Mutations in a nanobody against a fungal single-stranded DNA-binding protein

The target is a single-stranded DNA-binding protein from leotiomyceta: MTLVGRLGADPELTDTGKGQVIKYVVGTSYGPKENRQTSWFRVASFAPEGSPQRDLVMGLTKGTLVYLEGDATMRTYEDSDGKKQSSLSLVQTKVEVLKRPQPKEEEIAPEAANA

The starting nanobody, numbered sequentially along its chain, is: QVQLVESGGGLVQAGGSLRLSCAASGRTSRVFAMGWFRQAQGKEREFVATIDLRDGKTYYTNSVKGRFTISRDDATNTVYLQMNSLKPEDTAIYYCAALAGPHRLITFDEIFYDYWGQGTQVTVSS

All structures and binding changes here are computational predictions, not experimental observations.

Mutating the binder's Thr107 to Ser, in CDR3, is expected to enhance affinity. Threonine hydrogen-bonds to target Ser87, whereas serine rests against target Arg42. The binder's Ile106 backbone gains a hydrogen bond to Arg42, and its Asp109 trades a hydrogen bond to target Ser89 for a salt bridge with target Arg75. Losing the methyl group may let the loop settle differently on the target's strands. This mutant becomes the running best.

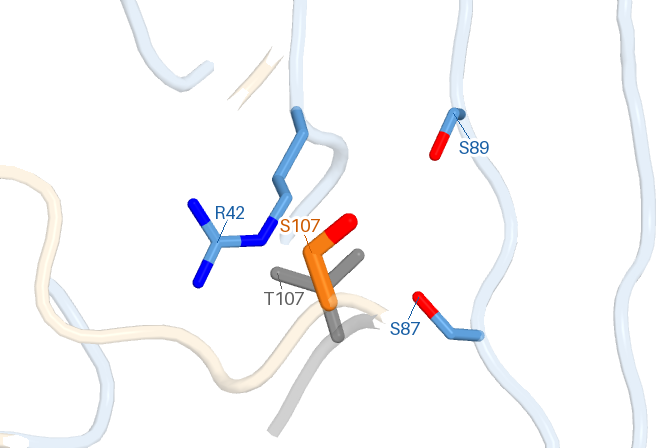
Thr107 to Ser near target Arg42, Ser87 and Ser89, with the old side chain gray, the new one orange and target residues blue. The close-ups each come from a single predicted structure, whose polar contacts are dashed; only those that persist from model to model count as bonds in the text.

With His103 to Phe, also in CDR3, predicted binding is essentially unchanged. Histidine lies against target Lys23, Tyr24 and Val25 and hydrogen-bonds to the Lys23 backbone. Phenylalanine cannot make that bond and contacts target Gly8, Val25 and Trp40 instead, apparently an even exchange. The running best keeps histidine.

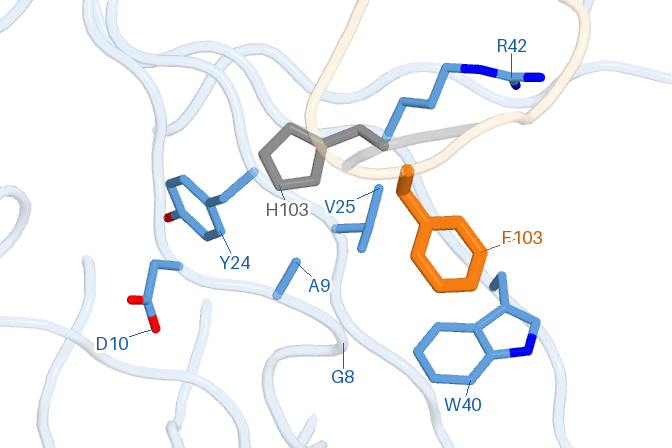
His103 to Phe, with target residues including Gly8, Val25 and Trp40.

Phe108 to Gln in CDR3 is expected to reduce affinity sharply. The phenyl ring sits against target Tyr77 and Ser87, and without it the binder cannot be placed reliably. A flexible polar amide is probably a poor substitute for a flat nonpolar face beside the tyrosine. Phe108 stays.

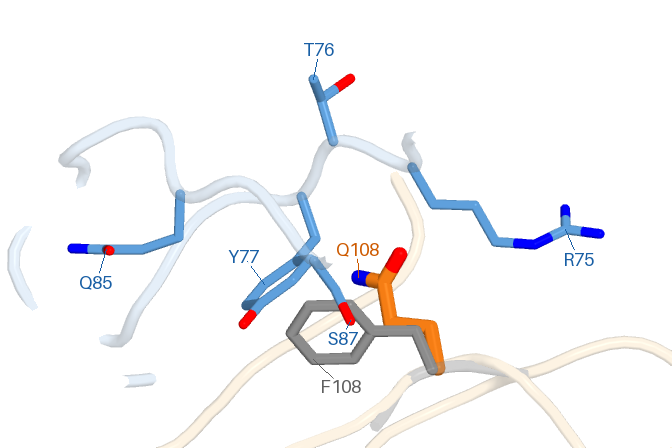
Phe108 to Gln beside target Arg75, Tyr77 and Ser87.

Combining Phe108 to Leu with Asp109 to Met is expected to hurt badly. The mutant removes both the ring against target Tyr77 and the charge paired with target Arg75, and its binding mode is uncertain. Either loss could be responsible, and neither mutation is kept.

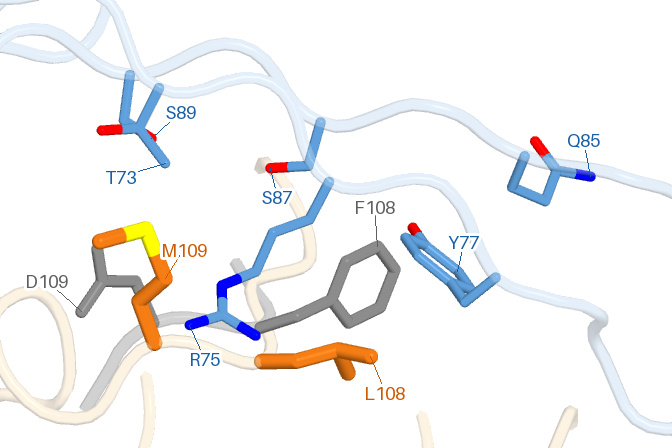
Phe108 to Leu and Asp109 to Met, with target Arg75, Tyr77, Ser87 and Ser89.

For Thr58 to Glu in CDR2 with Phe112 to Leu in CDR3, predicted binding is greatly reduced. In the running best, Thr58 makes a backbone-to-backbone hydrogen bond with target Ser80, and Phe112 nestles among target Lys23, Arg42, Val43, Ala44 and Ser89. The mutant has no dependable placement. Leucine may underfill that site, or glutamate may be repelled by the acidic residues around Ser80. Both mutations are dropped.

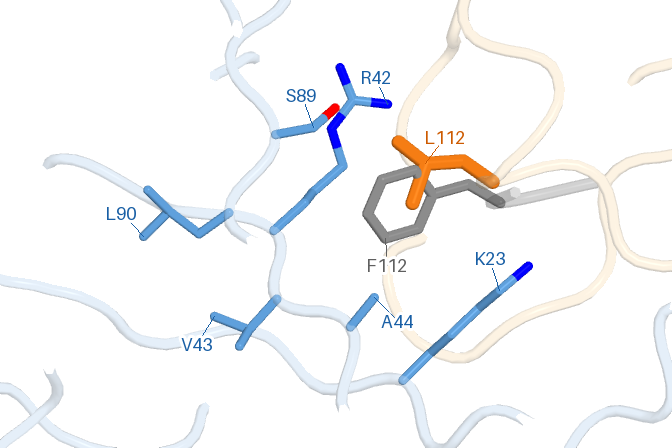
Phe112 to Leu among target Lys23, Arg42, Val43, Ala44 and Ser89.

His103 to Ile with Arg104 to Pro, both in CDR3, is expected to help. Isoleucine gives up the histidine's hydrogen bond and lies against target Val25 and Trp40, a nonpolar patch suited to a branched hydrocarbon. Proline abandons the arginine's contact with target Ala113 and finds no lasting partner, though it may stiffen the loop. Phenylalanine reached the same patch without a gain, so reaching it is not the whole explanation. Although the Asp109 salt bridge and two contacts with target Arg42 disappear, the pair joins the running best.

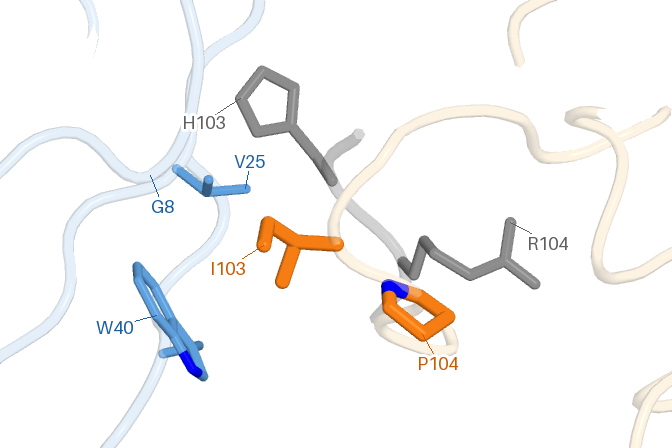
His103 to Ile and Arg104 to Pro near target Gly8, Val25 and Trp40, with the old binder overlaid on the new pose.

Tyr59 to Asp in CDR2, together with Ile106 to Val in CDR3, is expected to reduce affinity severely. The tyrosine lies against target Asp79 and Gln85, while Ile106 only grazes target Ser87. No convincing complex emerges for the mutant. Replacing a ring with a negative charge beside target Glu78 and Asp79 is the likelier cause, though it is not tested alone. The running best stands.

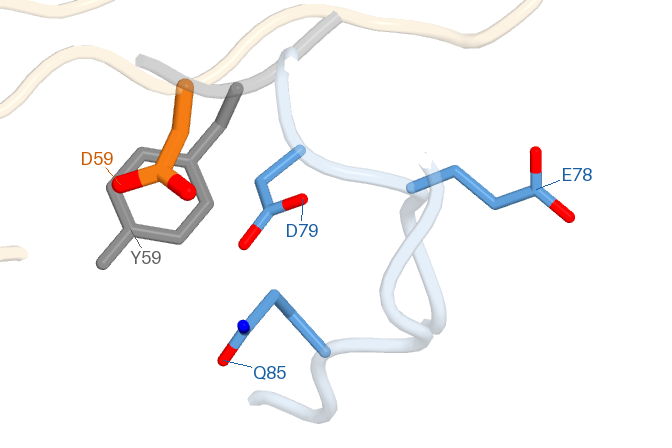
Tyr59 to Asp beside target Glu78, Asp79 and Gln85.

With Arg30 to Tyr in CDR1 and Asp114 to Pro in CDR3, predicted binding falls steeply. Both original residues form salt bridges, Arg30 with target Glu12 and Asp114 with target Lys23. The mutant removes both charges, proline may also distort the base of CDR3, and the binder's position becomes unclear. Neither is carried forward.

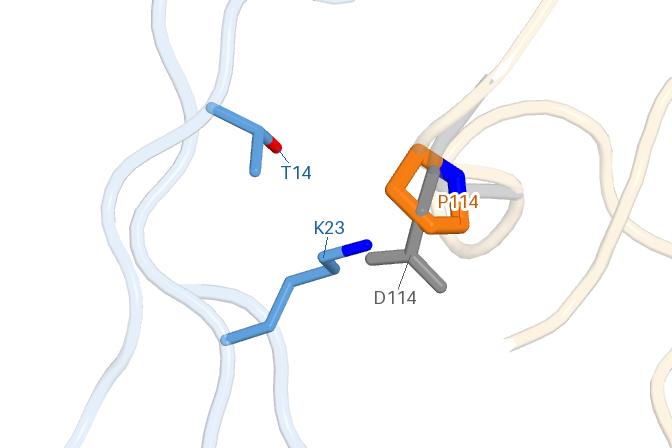
Asp114 to Pro near target Thr14 and Lys23.

Predicted binding is improved by Tyr59 to Phe with Ala100 to Gly. Phenylalanine preserves the contacts with target Asp79 and Gln85, suggesting that the hydroxyl is dispensable. Glycine, in CDR3, only brushes target Arg42, as alanine did. The binder's Ile111 backbone gains a hydrogen bond to target Lys23, perhaps through a small loop adjustment. Neither mutation can be credited alone, and both enter the running best.

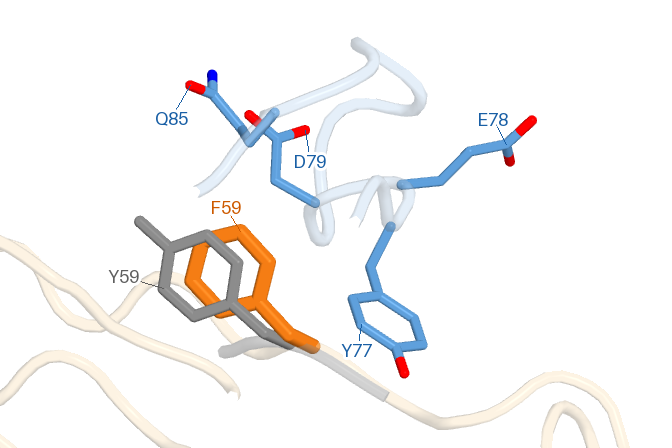
Tyr59 to Phe, with target Tyr77, Glu78, Asp79 and Gln85.

Leu99 to Asp with Asp114 to Thr, both in CDR3, is expected to hurt. Asp99 forms a salt bridge with target Arg42, which leucine hardly reached. Thr114 turns the salt bridge with target Lys23 into a hydrogen bond, while removing a like charge near target Glu12. The new charge pair may not repay the loss of the old one, or the cost of stripping water from Asp99. Both are discarded.

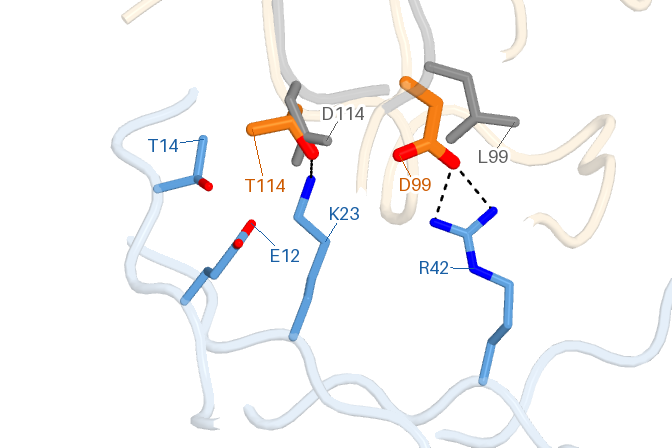
Leu99 to Asp and Asp114 to Thr, with target Glu12, Thr14, Lys23 and Arg42.

For Ser29 to Thr in CDR1 plus Ile106 to Thr in CDR3, predicted binding is reduced. Position 29 has no persistent target contact in either form. Position 106 goes from skimming target Arg42 and Ser87 to skimming Ser87 alone. Such small differences do not explain the result, and the running best is retained.

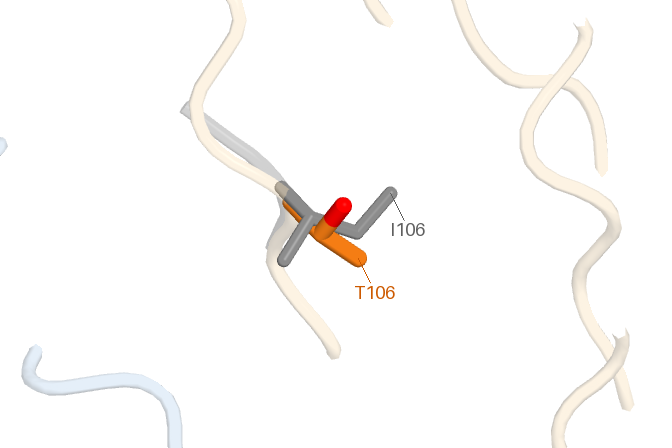
Ile106 to Thr, with no target residue near enough to show.

Met34 to Ile in CDR1 with Arg54 to Ser in CDR2 is expected to enhance affinity. Neither position holds a steady contact with the target before or after. Elsewhere, the backbones of the binder's Ile103 and Phe108 gain hydrogen bonds to target Arg42 and Ser87, respectively, and Asp109 settles against target Ser89. The effect is presumably indirect, perhaps through loop shape. This mutant is the new running best.

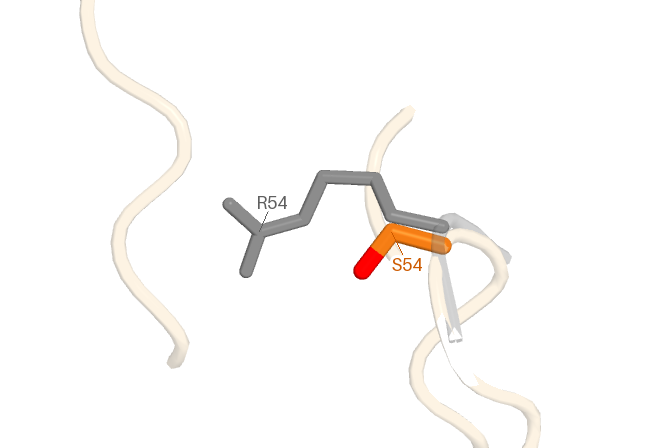
Arg54 to Ser, with no target residue within drawing range.

Ser107 to Arg is expected to hurt considerably. Serine makes only light contact with target Arg42, Ser87 and Ser89, yet arginine leaves the binder without a well-defined placement. A long cation probably crowds this spot and repels Arg42, consistent with the earlier preference for serine over the larger threonine. Serine remains.

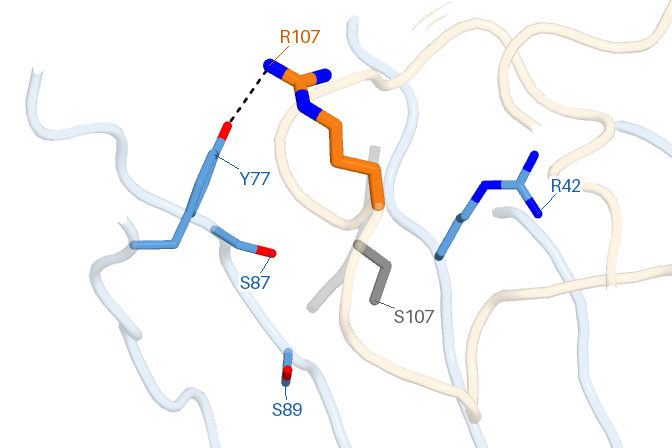
Ser107 to Arg among target Arg42, Tyr77, Ser87 and Ser89.

Phe108 to Leu with Asp114 to Asn is expected to reduce affinity greatly. Leucine still touches target Tyr77 and gains a backbone hydrogen bond to target Arg75, but loses the phenylalanine's contacts with Ser87. The binder's framework Phe47 also comes away from Tyr77. Asparagine, being neutral, gives up the salt bridge with target Lys23. Both losses plausibly contribute, and the mutant is set aside.

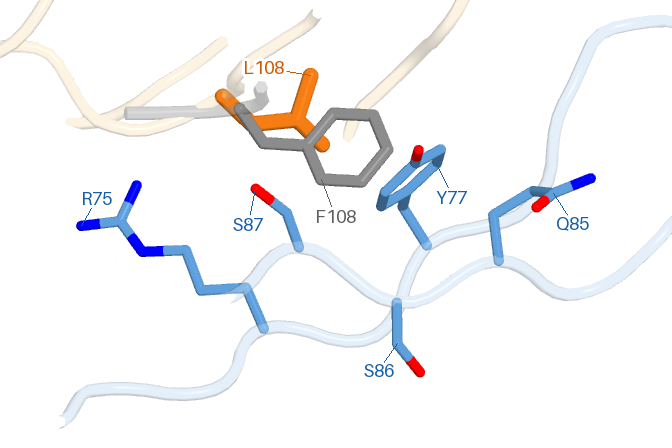
Phe108 to Leu, with target residues including Arg75, Tyr77 and Ser87.

With Phe59 to Ile and Leu105 to Pro, predicted binding is much reduced. Isoleucine keeps target Asp79 and Gln85 but exchanges contact with Glu78 for Tyr77. Pro105, in CDR3, retains target Trp40 and the backbone hydrogen bond to Arg42, but no longer lies against that arginine. Poorer surface fit or loop strain may be responsible, though the modest contact changes do not fully explain so large a drop. Neither mutation is adopted.

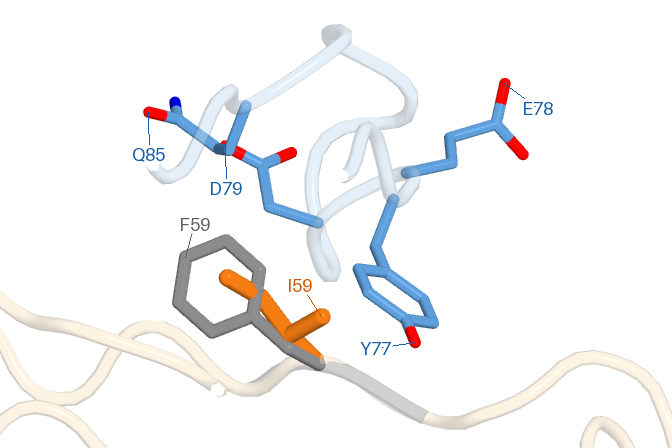
Phe59 to Ile beside target Tyr77, Glu78, Asp79 and Gln85.

The best design overall carries Met34 to Ile, Arg54 to Ser, Tyr59 to Phe, Ala100 to Gly, His103 to Ile, Arg104 to Pro and Thr107 to Ser. Its interface is confidently modelled, and its predicted binding is greatly improved over the start: QVQLVESGGGLVQAGGSLRLSCAASGRTSRVFAIGWFRQAQGKEREFVATIDLSDGKTFYTNSVKGRFTISRDDATNTVYLQMNSLKPEDTAIYYCAALGGPIPLISFDEIFYDYWGQGTQVTVSS

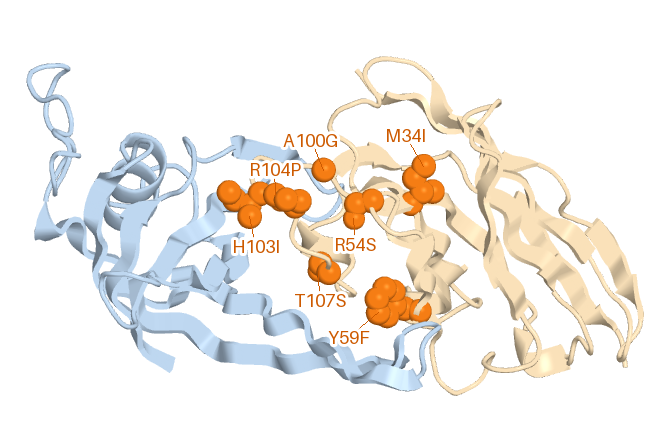
The complete final complex, with the target pale blue, the binder pale orange and the mutated side chains as orange spheres.

The predictions favor a binder that covers the target's strands with nonpolar CDR3 side chains. The clearest requirement is the ring of Phe108 against target Arg75, Tyr77 and Ser87. Phe112 occupies the site at target Arg42, Val43, Ala44 and Ser89, while Ile103 and Leu105 cover the patch around target Trp40. In CDR2, an aromatic residue at 59 is favored against target Glu78, Asp79 and Gln85. Position 107 does best when small, and backbone hydrogen bonds to target Lys23, Arg42, Ser80 and Ser87 complete the fit.

The favored design also pairs opposite charges: binder Asp109 and Asp114 meet target Arg75 and Lys23, and binder Lys57 and Lys65 meet the target's Glu78, Asp79 and Asp81. The predictions argue against replacing Phe108 or putting a bulky positive residue at 107. With less certainty, since these mutations come in pairs, they also disfavor losing the rings at 59 and 112, removing the charges at 109 and 114, placing proline at 105, or adding acids beside the target's acidic stretch.